# Tuning a minibinder against a DUF6985 protein

The target is a DUF6985 domain-containing protein from Eubacteriales.

Target sequence: MLEAWNSGEELTIQVFGKETEVSVFSVGDNCFDENGDYREEGFPLNREELDCLNWFLEHAVISDYRKEIADYCNEMYAGTGRLPVAESDLEQEIQITGIAVNISEVTQSGDGSLVYPEISFMGECECDPEHGICIGFRDQKFLGIHAQDWTL

Starting binder sequence: GLSEKEKKEYRRKGMMILFPLAKLAKKIITKENVKSYKKSLDEAVKEFNKYKDVVKQVSPYLVKKIEEIIAEAQEDLKKAQEEIAKQ

The two are predicted to dock like this:
């Protein structure tokens, strides 16, 4: 359980049974003070962000979503001639590199807008090397899988 | 080329620039916050320019995304300044 954390610091998590170093980011506005000055020394996650992150570090297991991850990859490969990726081969398909924490925003309004994740496991993937992958959670539940832009 | 350690560090630095800019760009610009908005944007652009070339070696897409957000924020700021000046 983390008692304090600065945005940008690295953390070791388990992904598919392998120790994985990830960078943890707050998507909050604490990076600028009330005068608009950038906080060059970094900025800490607040208590709410830490509590959310700690819950997911203790409970969310990316490996529980192998089927959803494989389905995402195979939808991206549809019509390309690539053979489907097996759930057992996902370690070769994706690499998680980061976690984003966003407590302050829930949704973007408008037709077809996505619900914003509180916790996003982000990384690279073979099925979309340019845009990457984001596995998102909110209210302690899996939301889905999209490209990394979902965190923005 | 870059070592794996350097690639990881420069990607991390790029993300440290991207997330604050994305958050800033979503703010509604008001008469009360326009000066701090501009200052934050200028500081973020300064930080980006400092690391742009090394981040581009890791991810041209990340640089492109940061540039898009900067352009959007600059356009929003310009529109807000023009609207405030009419009042």
């Amino acid at each position: 359980m983390l008692e304090a954390w600065n945005s940008g610091e690295e953390l070791t998590i388990q992904v598919f049974g392998k120790e994985t170093e990830v960078s943890v980011f707050s998507v909050g506005d604490n990076c600028f003070d009330e005068n608009g000055d950038y906080r060059e020394e970094g900025f800490p996650l607040n208590r709410e962000e830490l509590d959310c992150l700690n819950w997911f570090l203790e409970h969310a297991v990316i490996s529980d979503y192998r089927k959803e991850i494989a389905d995402y990859c195979n939808e991206m490969y549809a019509g390309t001639g690539r053979l489907p990726v097996a759930e057992s081969d996902l370690e070769q398909e994706i690499q998680i590199t980061g976690i984003a924490v966003n407590i302050s925003e829930v949704t973007q309004s408008g037709d077809g807008s996505l619900v914003y994740p509180e916790i996003s496991f982000m990384g690279e993937c073979e099925c979309d090397p340019e845009h990457g992958i984001c596995i998102g959670f909110r209210d302690q539940k899996f939301l889905g899988i999209h490209a990394q832009d979902w965190t923005l | 080329g870059l070592s794996e350690k350097e690639k990881k560090e420069y990607r991390r630095k790029g993300m440290m620039i991207l997330f604050p800019l994305a958050k800033l760009a979503k703010k509604i610009i008001t008469k009360e916050n326009v000066k701090s908005y501009k200052k934050s944007l200028d500081e973020a652009v300064k930080e980006f320019n400092k690391y742009k070339d090394v981040v581009k070696q890791v991810s041209p897409y990340l640089v492109k995304k940061i540039e898009e957000i900067i352009a959007e924020a600059q356009e929003d700021l310009k529109k807000a300044q023009e609207e405030i000046a009419k009042q």

Every structure and binding outcome here is a computed prediction, and none comes from an experiment.

## Helix 1 and its flanking contacts

Step 1. Would the binder substitutions M16K+Y61H compromise its hold on the target?

Result: Yes, the predicted hold is far weaker, so the starting design remains the incumbent, the best so far. In that design, Met16 on helix 1 rests against the target's Ser7, Gly8 and Phe25, while Tyr61 on helix 3 lies against target Glu130 and His131 and hydrogen-bonds to Asp149. The variant has no reliable modelled placement, and this step cannot separate the two substitutions.

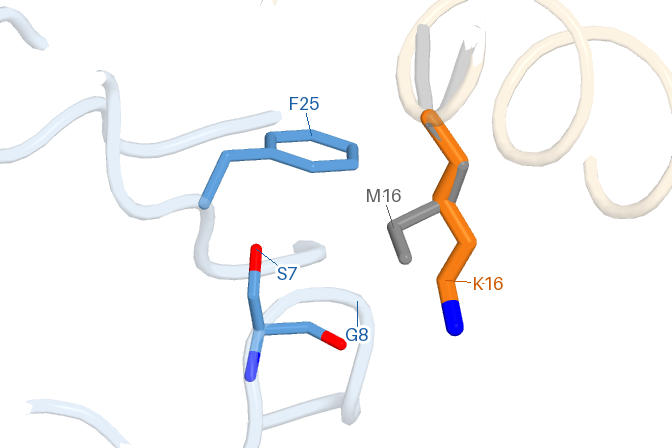
M16K overlaid on the earlier pose, with the old side chain gray, the new one orange and target Ser7, Gly8 and Phe25 blue. Dashes in these pictures mark polar contacts in a single prediction; only those that persist from model to model count as bonds in the text.

Step 2. Does the A22I+K39Q variant enhance binding?

Result: No, predicted binding falls sharply, and the docking becomes uncertain. In the incumbent, Ala22 touches target Leu152, while Lys39 on helix 2 meets target Gly36 and forms a salt bridge with Asp37. Isoleucine may crowd a tight spot and glutamine gives up a charge pair, so either could be responsible.

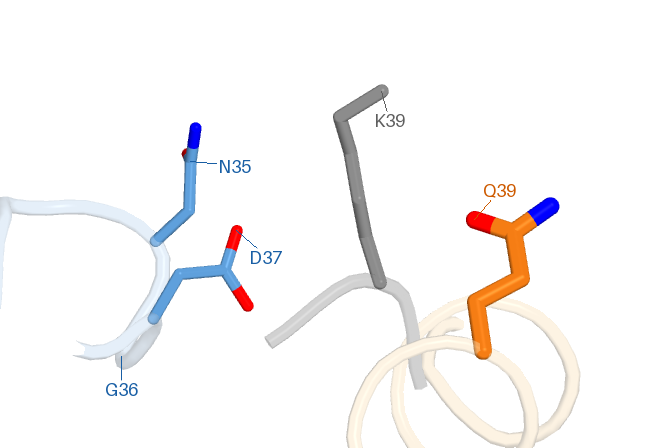
K39Q beside target Asn35, Gly36 and Asp37.

Step 3. With Y61E, is binding tightened or loosened?

Result: Greatly loosened, the prediction suggests, with no dependable bound arrangement. Glutamate removes the binder's aromatic ring and would bring a negative charge close to target Glu130 and Asp149, which probably repel it.

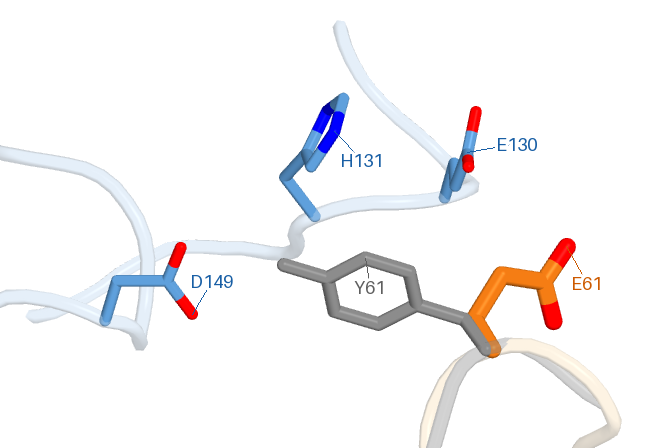
Y61E overlaid on the earlier pose, near target Glu130, His131 and Asp149.

Step 4. Would Y61H alone compromise the binder's hold?

Result: Yes, the modelled hold weakens severely, and the placement is again unclear. Histidine avoids glutamate's negative charge, so repulsion cannot explain both losses. The site probably favors tyrosine's larger ring and a hydroxyl that reaches target Asp149. This substitution alone could account for step 1.

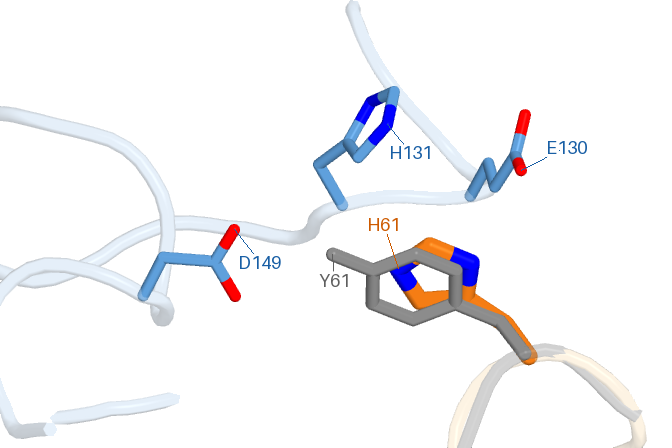
Y61H overlaid on the earlier pose, near target Glu130, His131 and Asp149.

Step 5. Does F19V enhance binding?

Result: No, computed binding drops steeply. Binder Phe19 sits among the target's Phe25, Val27, Ala100, Met122, Thr151 and Leu152. The variant yields no trustworthy complex, but valine is probably too small to fill this largely hydrophobic pocket.

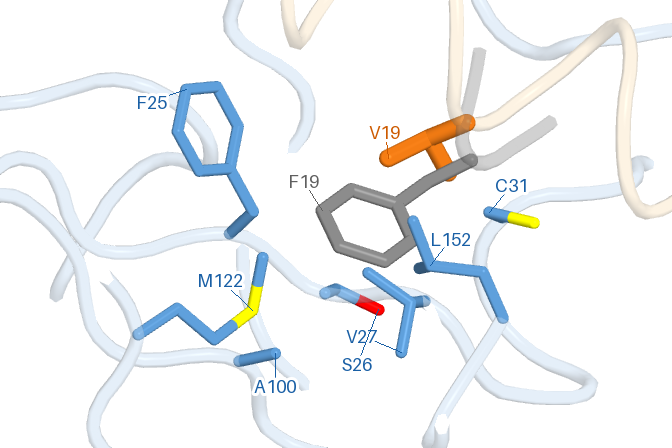
F19V among target Phe25, Val27, Ala100, Met122 and Leu152.

## Near the target's Asp29, Asp37 and Glu105

Step 6. With K23N+K26V, is binding tightened or loosened?

Result: Loosened by a wide margin in the prediction, which settles on no clear binding mode. Both of these helix 1 lysines form salt bridges with target Glu105 in the incumbent. Binder Lys23 also touches target Gly28 and Asp29 and hydrogen-bonds to Ser104, while binder Lys26 bonds to the backbone of target Leu152. Shorter, neutral side chains presumably cannot sustain this network.

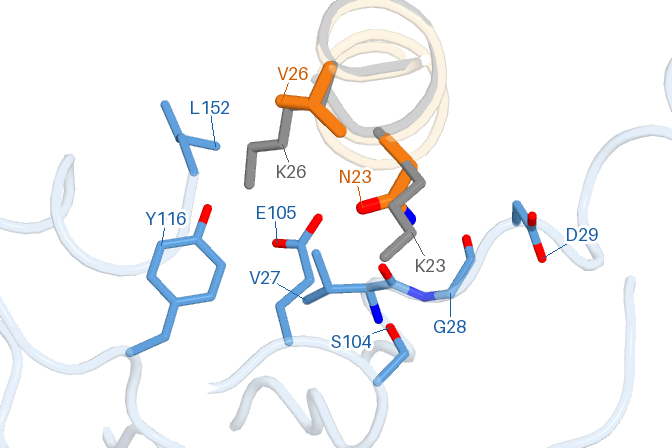
K23N+K26V overlaid on the earlier pose, near target Asp29, Ser104, Glu105 and Leu152.

Step 7. Would K23R+E43Y compromise the binder's hold?

Result: Unlikely; the hold is predicted to tighten, and this variant becomes the incumbent. Binder Arg23 gives up the hydrogen bond to target Ser104 but keeps Gly28 and Glu105, reaches Cys31 and Phe32, and forms a salt bridge with Asp29. On helix 2, binder Glu43 sits near the like-charged target Asp37, whereas its tyrosine replacement lies against target Tyr38 and Glu40.

Target Phe32 also trades binder Pro20 and Ser40 for Leu24 and Lys27, and binder Ser40 now bonds to the backbone of target Tyr38. Broader packing and relief of repulsion are both plausible causes, so neither substitution takes sole credit.

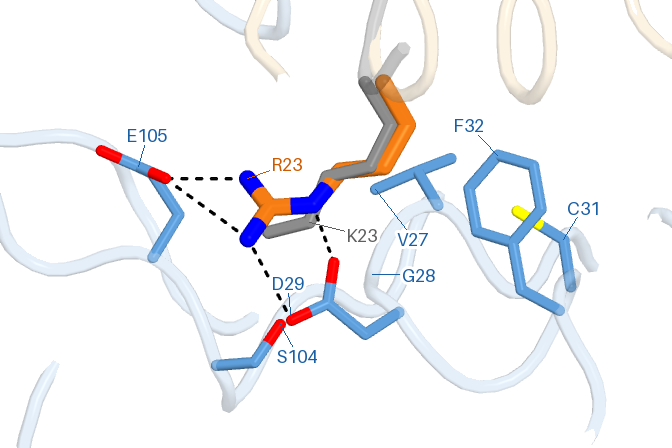
K23R beside target Gly28, Asp29, Cys31, Phe32, Ser104 and Glu105.

## Along helix 1

Step 8. Does R11K enhance binding?

Result: No, predicted binding is about the same, and the incumbent keeps Arg11. Lysine preserves the salt bridge to target Glu124 without arginine's additional packing, which suggests that either positive side chain serves here.

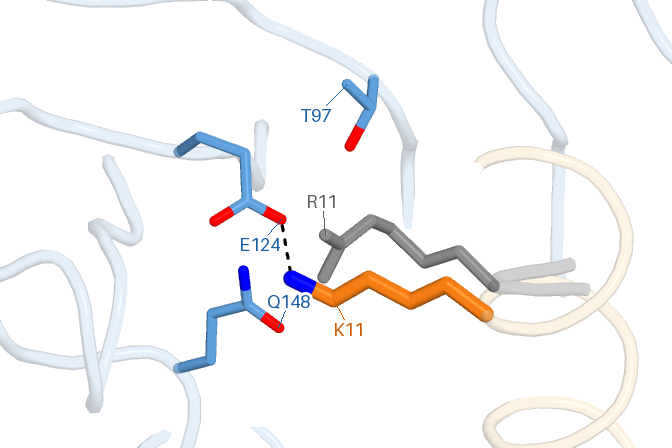
R11K near target Thr97, Glu124 and Gln148.

Step 9. With M15I, is binding tightened or loosened?

Result: Loosened, going by the prediction, so the binder keeps Met15. Methionine spans Phe25 and Met122 on the target's strands, while isoleucine reaches only Phe25. Binder Arg23 also leaves target Gly28, although binder Ser36 gains hydrogen bonds to target Asn35 and Asp37. The longer, unbranched chain seems to fit this surface better.

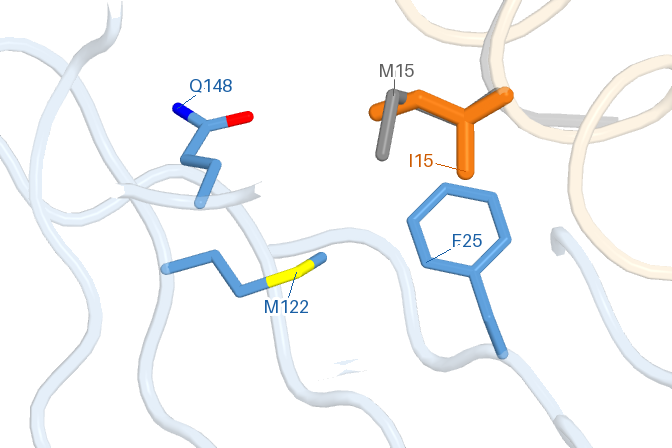
M15I near target Phe25, Met122 and Gln148.

Step 10. Would L18V+L24H compromise the binder's hold?

Result: Yes, a weaker hold is expected, and the pair is dropped. Binder Val18 still touches target Leu152, and binder His24 still touches target Phe32. New polar links even join binder Lys13 to target Glu41 and binder Arg23 to target Ser104. The contacts do not explain the loss, though a smaller or more polar side chain may bury a hydrophobic partner less well.

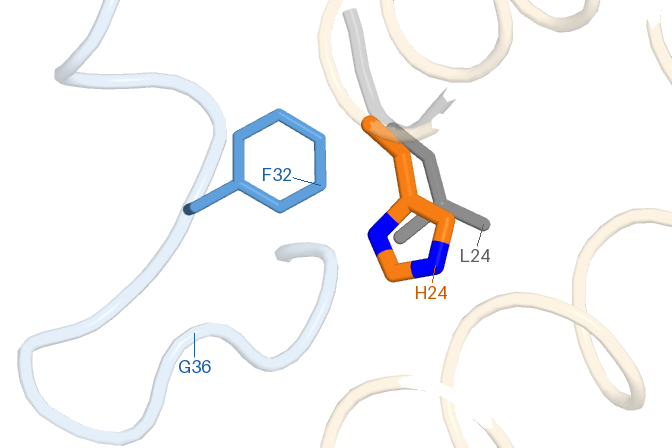
L24H beside target Phe32 and Gly36.

Step 11. Does K13Q enhance binding?

Result: Yes, computed binding improves, and Gln13 joins the incumbent. Neither lysine nor glutamine makes a lasting contact with the target in this comparison, so the interface offers no direct explanation.

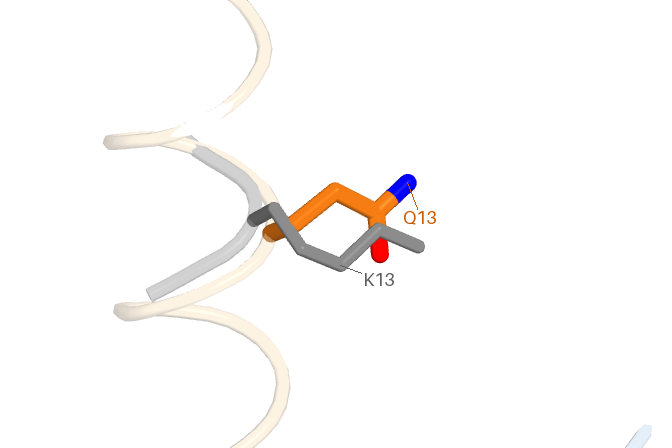
K13Q, with no target residue near enough to draw.

Step 12. With L18I, is binding tightened or loosened?

Result: Tightened, as modelled, and Ile18 is carried forward in the new incumbent. Both side chains rest on target Leu152, so the contacts show no obvious cause. Isoleucine keeps leucine's size and hydrophobicity, and its different branching may fit more snugly.

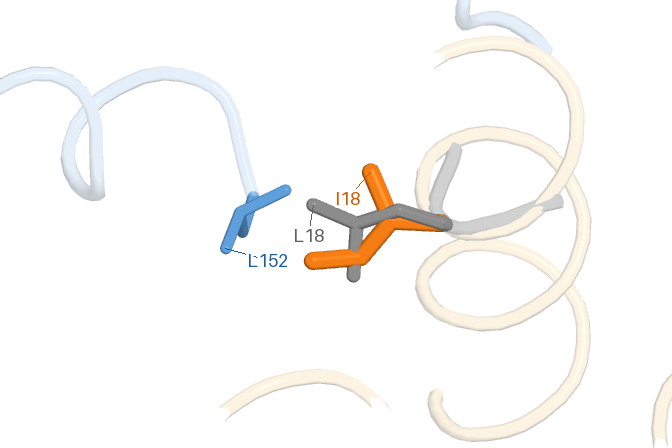
L18I against target Leu152.

## Along helix 2

Step 13. Would S36Y compromise the binder's hold?

Result: Yes, the predicted hold is much weaker. Binder Ser36 only grazes the target loop at Asn35, Gly36 and Asp37, while tyrosine presses against target Phe32, Glu34 and Gly36. Binder Lys27 gains a salt bridge to target Asp29, but binder Arg23 loses its own, and binder Arg11 loses its bridge to target Glu124. The bulky ring may shift the whole binder.

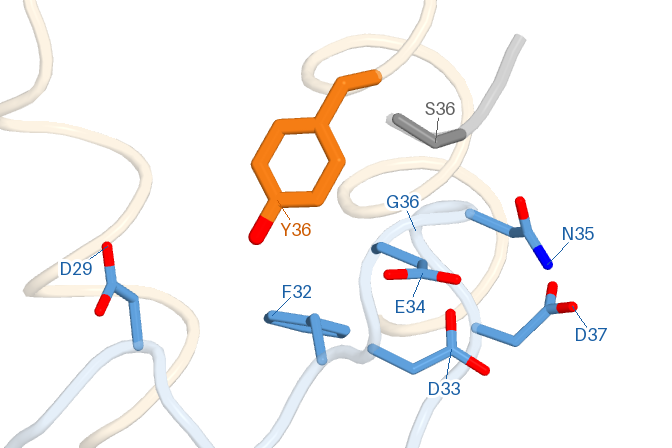
S36Y beside target Phe32, Glu34, Asn35, Gly36 and Asp37.

Step 14. Does S36N enhance binding?

Result: No, modelled binding declines, so the incumbent retains Ser36. Asparagine adds a hydrogen bond to the backbone of target Asn35. Among other shifts, however, binder Ser40 loses its bond to target Tyr38, and binder Met16 and Phe19 part from target Ser7 and Thr151, respectively. Together with tyrosine's larger penalty, this suggests the position favors a small residue.

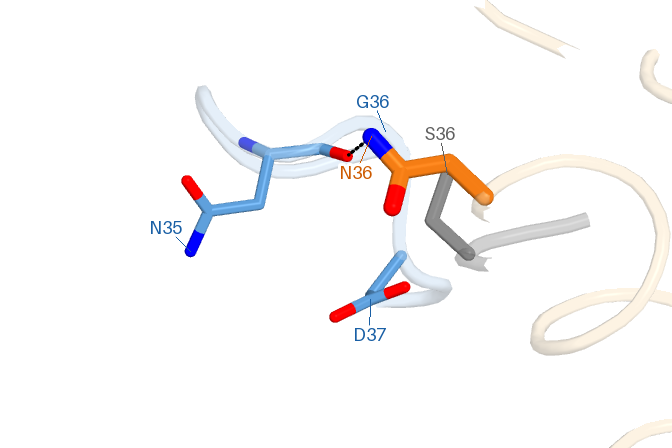
S36N beside target Asn35, Gly36 and Asp37.

Step 15. With V55I, is binding tightened or loosened?

Result: Seemingly neither; predicted binding is about level, and the binder keeps Val55. Neither side chain consistently meets the target, which fits the small effect of an added methyl group.

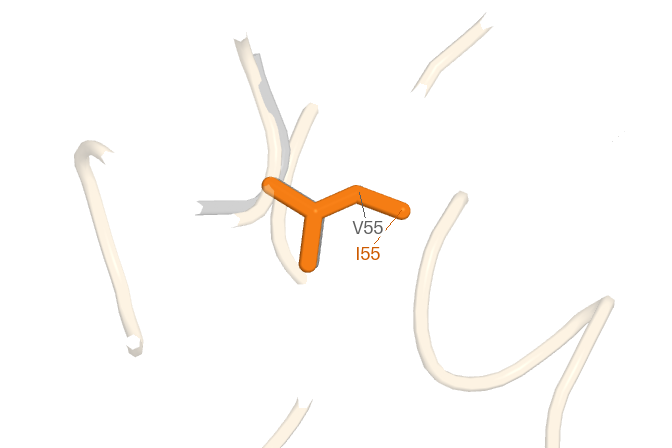
V55I, with no target residue near enough to draw.

## Where the helices meet the target's loops

Step 16. Would M16H+K65N compromise the binder's hold?

Result: Yes, the computed hold weakens greatly. Binder His16 abandons methionine's patch of target Ser7, Gly8 and Phe25, instead touching Glu41 and making a backbone hydrogen bond to Tyr38. On helix 3, Asn65 loses lysine's salt bridge to target Asp149 and its contact with Leu152. Binder Tyr61 also loses its bond to target Asp149. Either substitution, or both, could drive the decline.

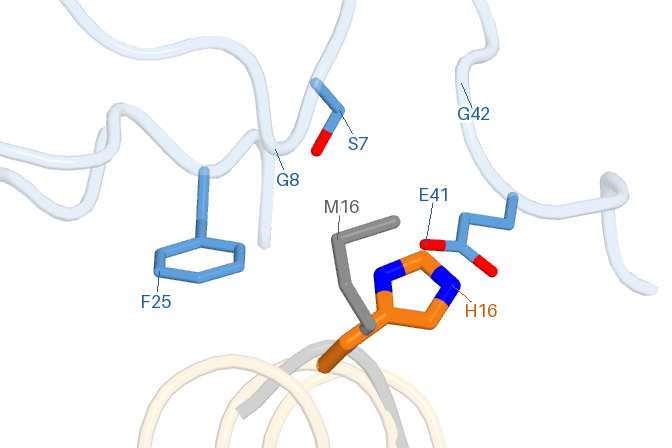
M16H near target Ser7, Gly8, Phe25 and Glu41.

Step 17. Does the R23A+Y61L variant enhance binding?

Result: No, binding is predicted to be far poorer. Binder Ala23 reaches only target Gly28, giving up Cys31, Phe32 and the Asp29 salt bridge. Binder Leu61 still meets target Glu130 and His131 but cannot hydrogen-bond to Asp149. Each substitution removes a polar link to an aspartate, and their separate costs are unknown.

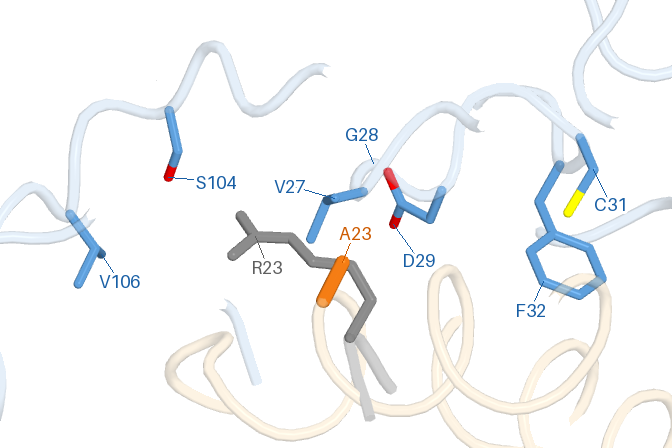
R23A near target Gly28, Asp29, Cys31 and Phe32.

Step 18. With R23H, is binding tightened or loosened?

Result: Sharply loosened, according to the prediction. Histidine keeps target Gly28 and Phe32, but loses Cys31 and offers Asp29 a hydrogen bond in place of a salt bridge. Binder Met16 also slips from target Ser7 and Gly8, and binder Phe19 from target Phe25. Arginine's length and charge may help seat all of helix 1.

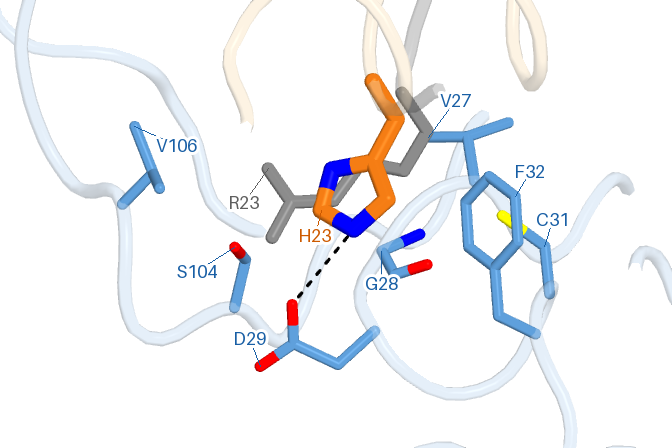
R23H near target Gly28, Asp29, Cys31 and Phe32.

Step 19. Would Y43R compromise the binder's hold?

Result: Yes, a far weaker hold is expected, and the incumbent stands. Arginine looks well accommodated, touching target Tyr38, bonding to its backbone and forming a salt bridge with Glu40. Yet binder Ser40 loses its own bond to that backbone, and binder Pro20 leaves target Cys31. These trades hardly explain so large a drop, though the site may prefer an aromatic ring to a charge.

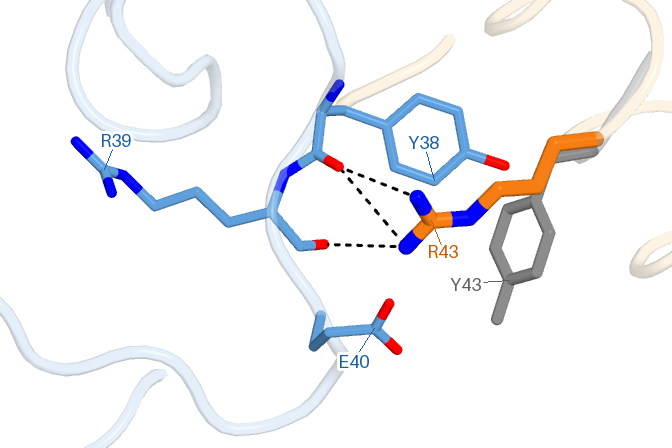
Y43R beside target Tyr38, Arg39 and Glu40.

## The interface as a whole

The best design overall carries K13Q+L18I+K23R+E43Y. It is predicted to bind far better than the start, with a confidently modelled interface.

Final binder sequence: GLSEKEKKEYRRQGMMIIFPLARLAKKIITKENVKSYKKSLDYAVKEFNKYKDVVKQVSPYLVKKIEEIIAEAQEDLKKAQEEIAKQ

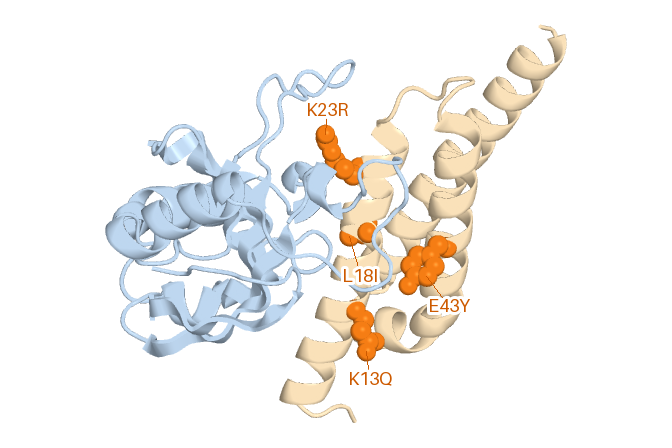
The final complex, with the target pale blue, the binder pale orange and the side chains that differ from the start as orange spheres.

The predictions favor a hydrophobic face on binder helix 1, with a large aromatic Phe19 and a flexible Met15 over target Phe25 and Met122, and Ile18 against target Leu152. Binder Met16, Ala22 and Leu24 extend this face, although they are changed only in pairs with other positions.

Around it, the predictions favor positive side chains facing the target's acids: binder Arg23 at target Asp29, and arginine or lysine at position 11 for target Glu124. Paired substitutions give weaker support for keeping binder Lys26, Lys39 and Lys65. Tyrosine is preferred at binder position 61, where it bonds to target Asp149, and at position 43, against target Tyr38. Glutamine is favored over lysine at position 13, for no evident reason.

The changes to avoid in the binder, by these predictions, are shrinking Phe19, branching at position 15, shortening and neutralizing Arg23, replacing Tyr61, placing a charge at position 43 and enlarging Ser36. A new hydrogen bond or salt bridge is unlikely to improve predicted binding if it displaces contacts the binder already has.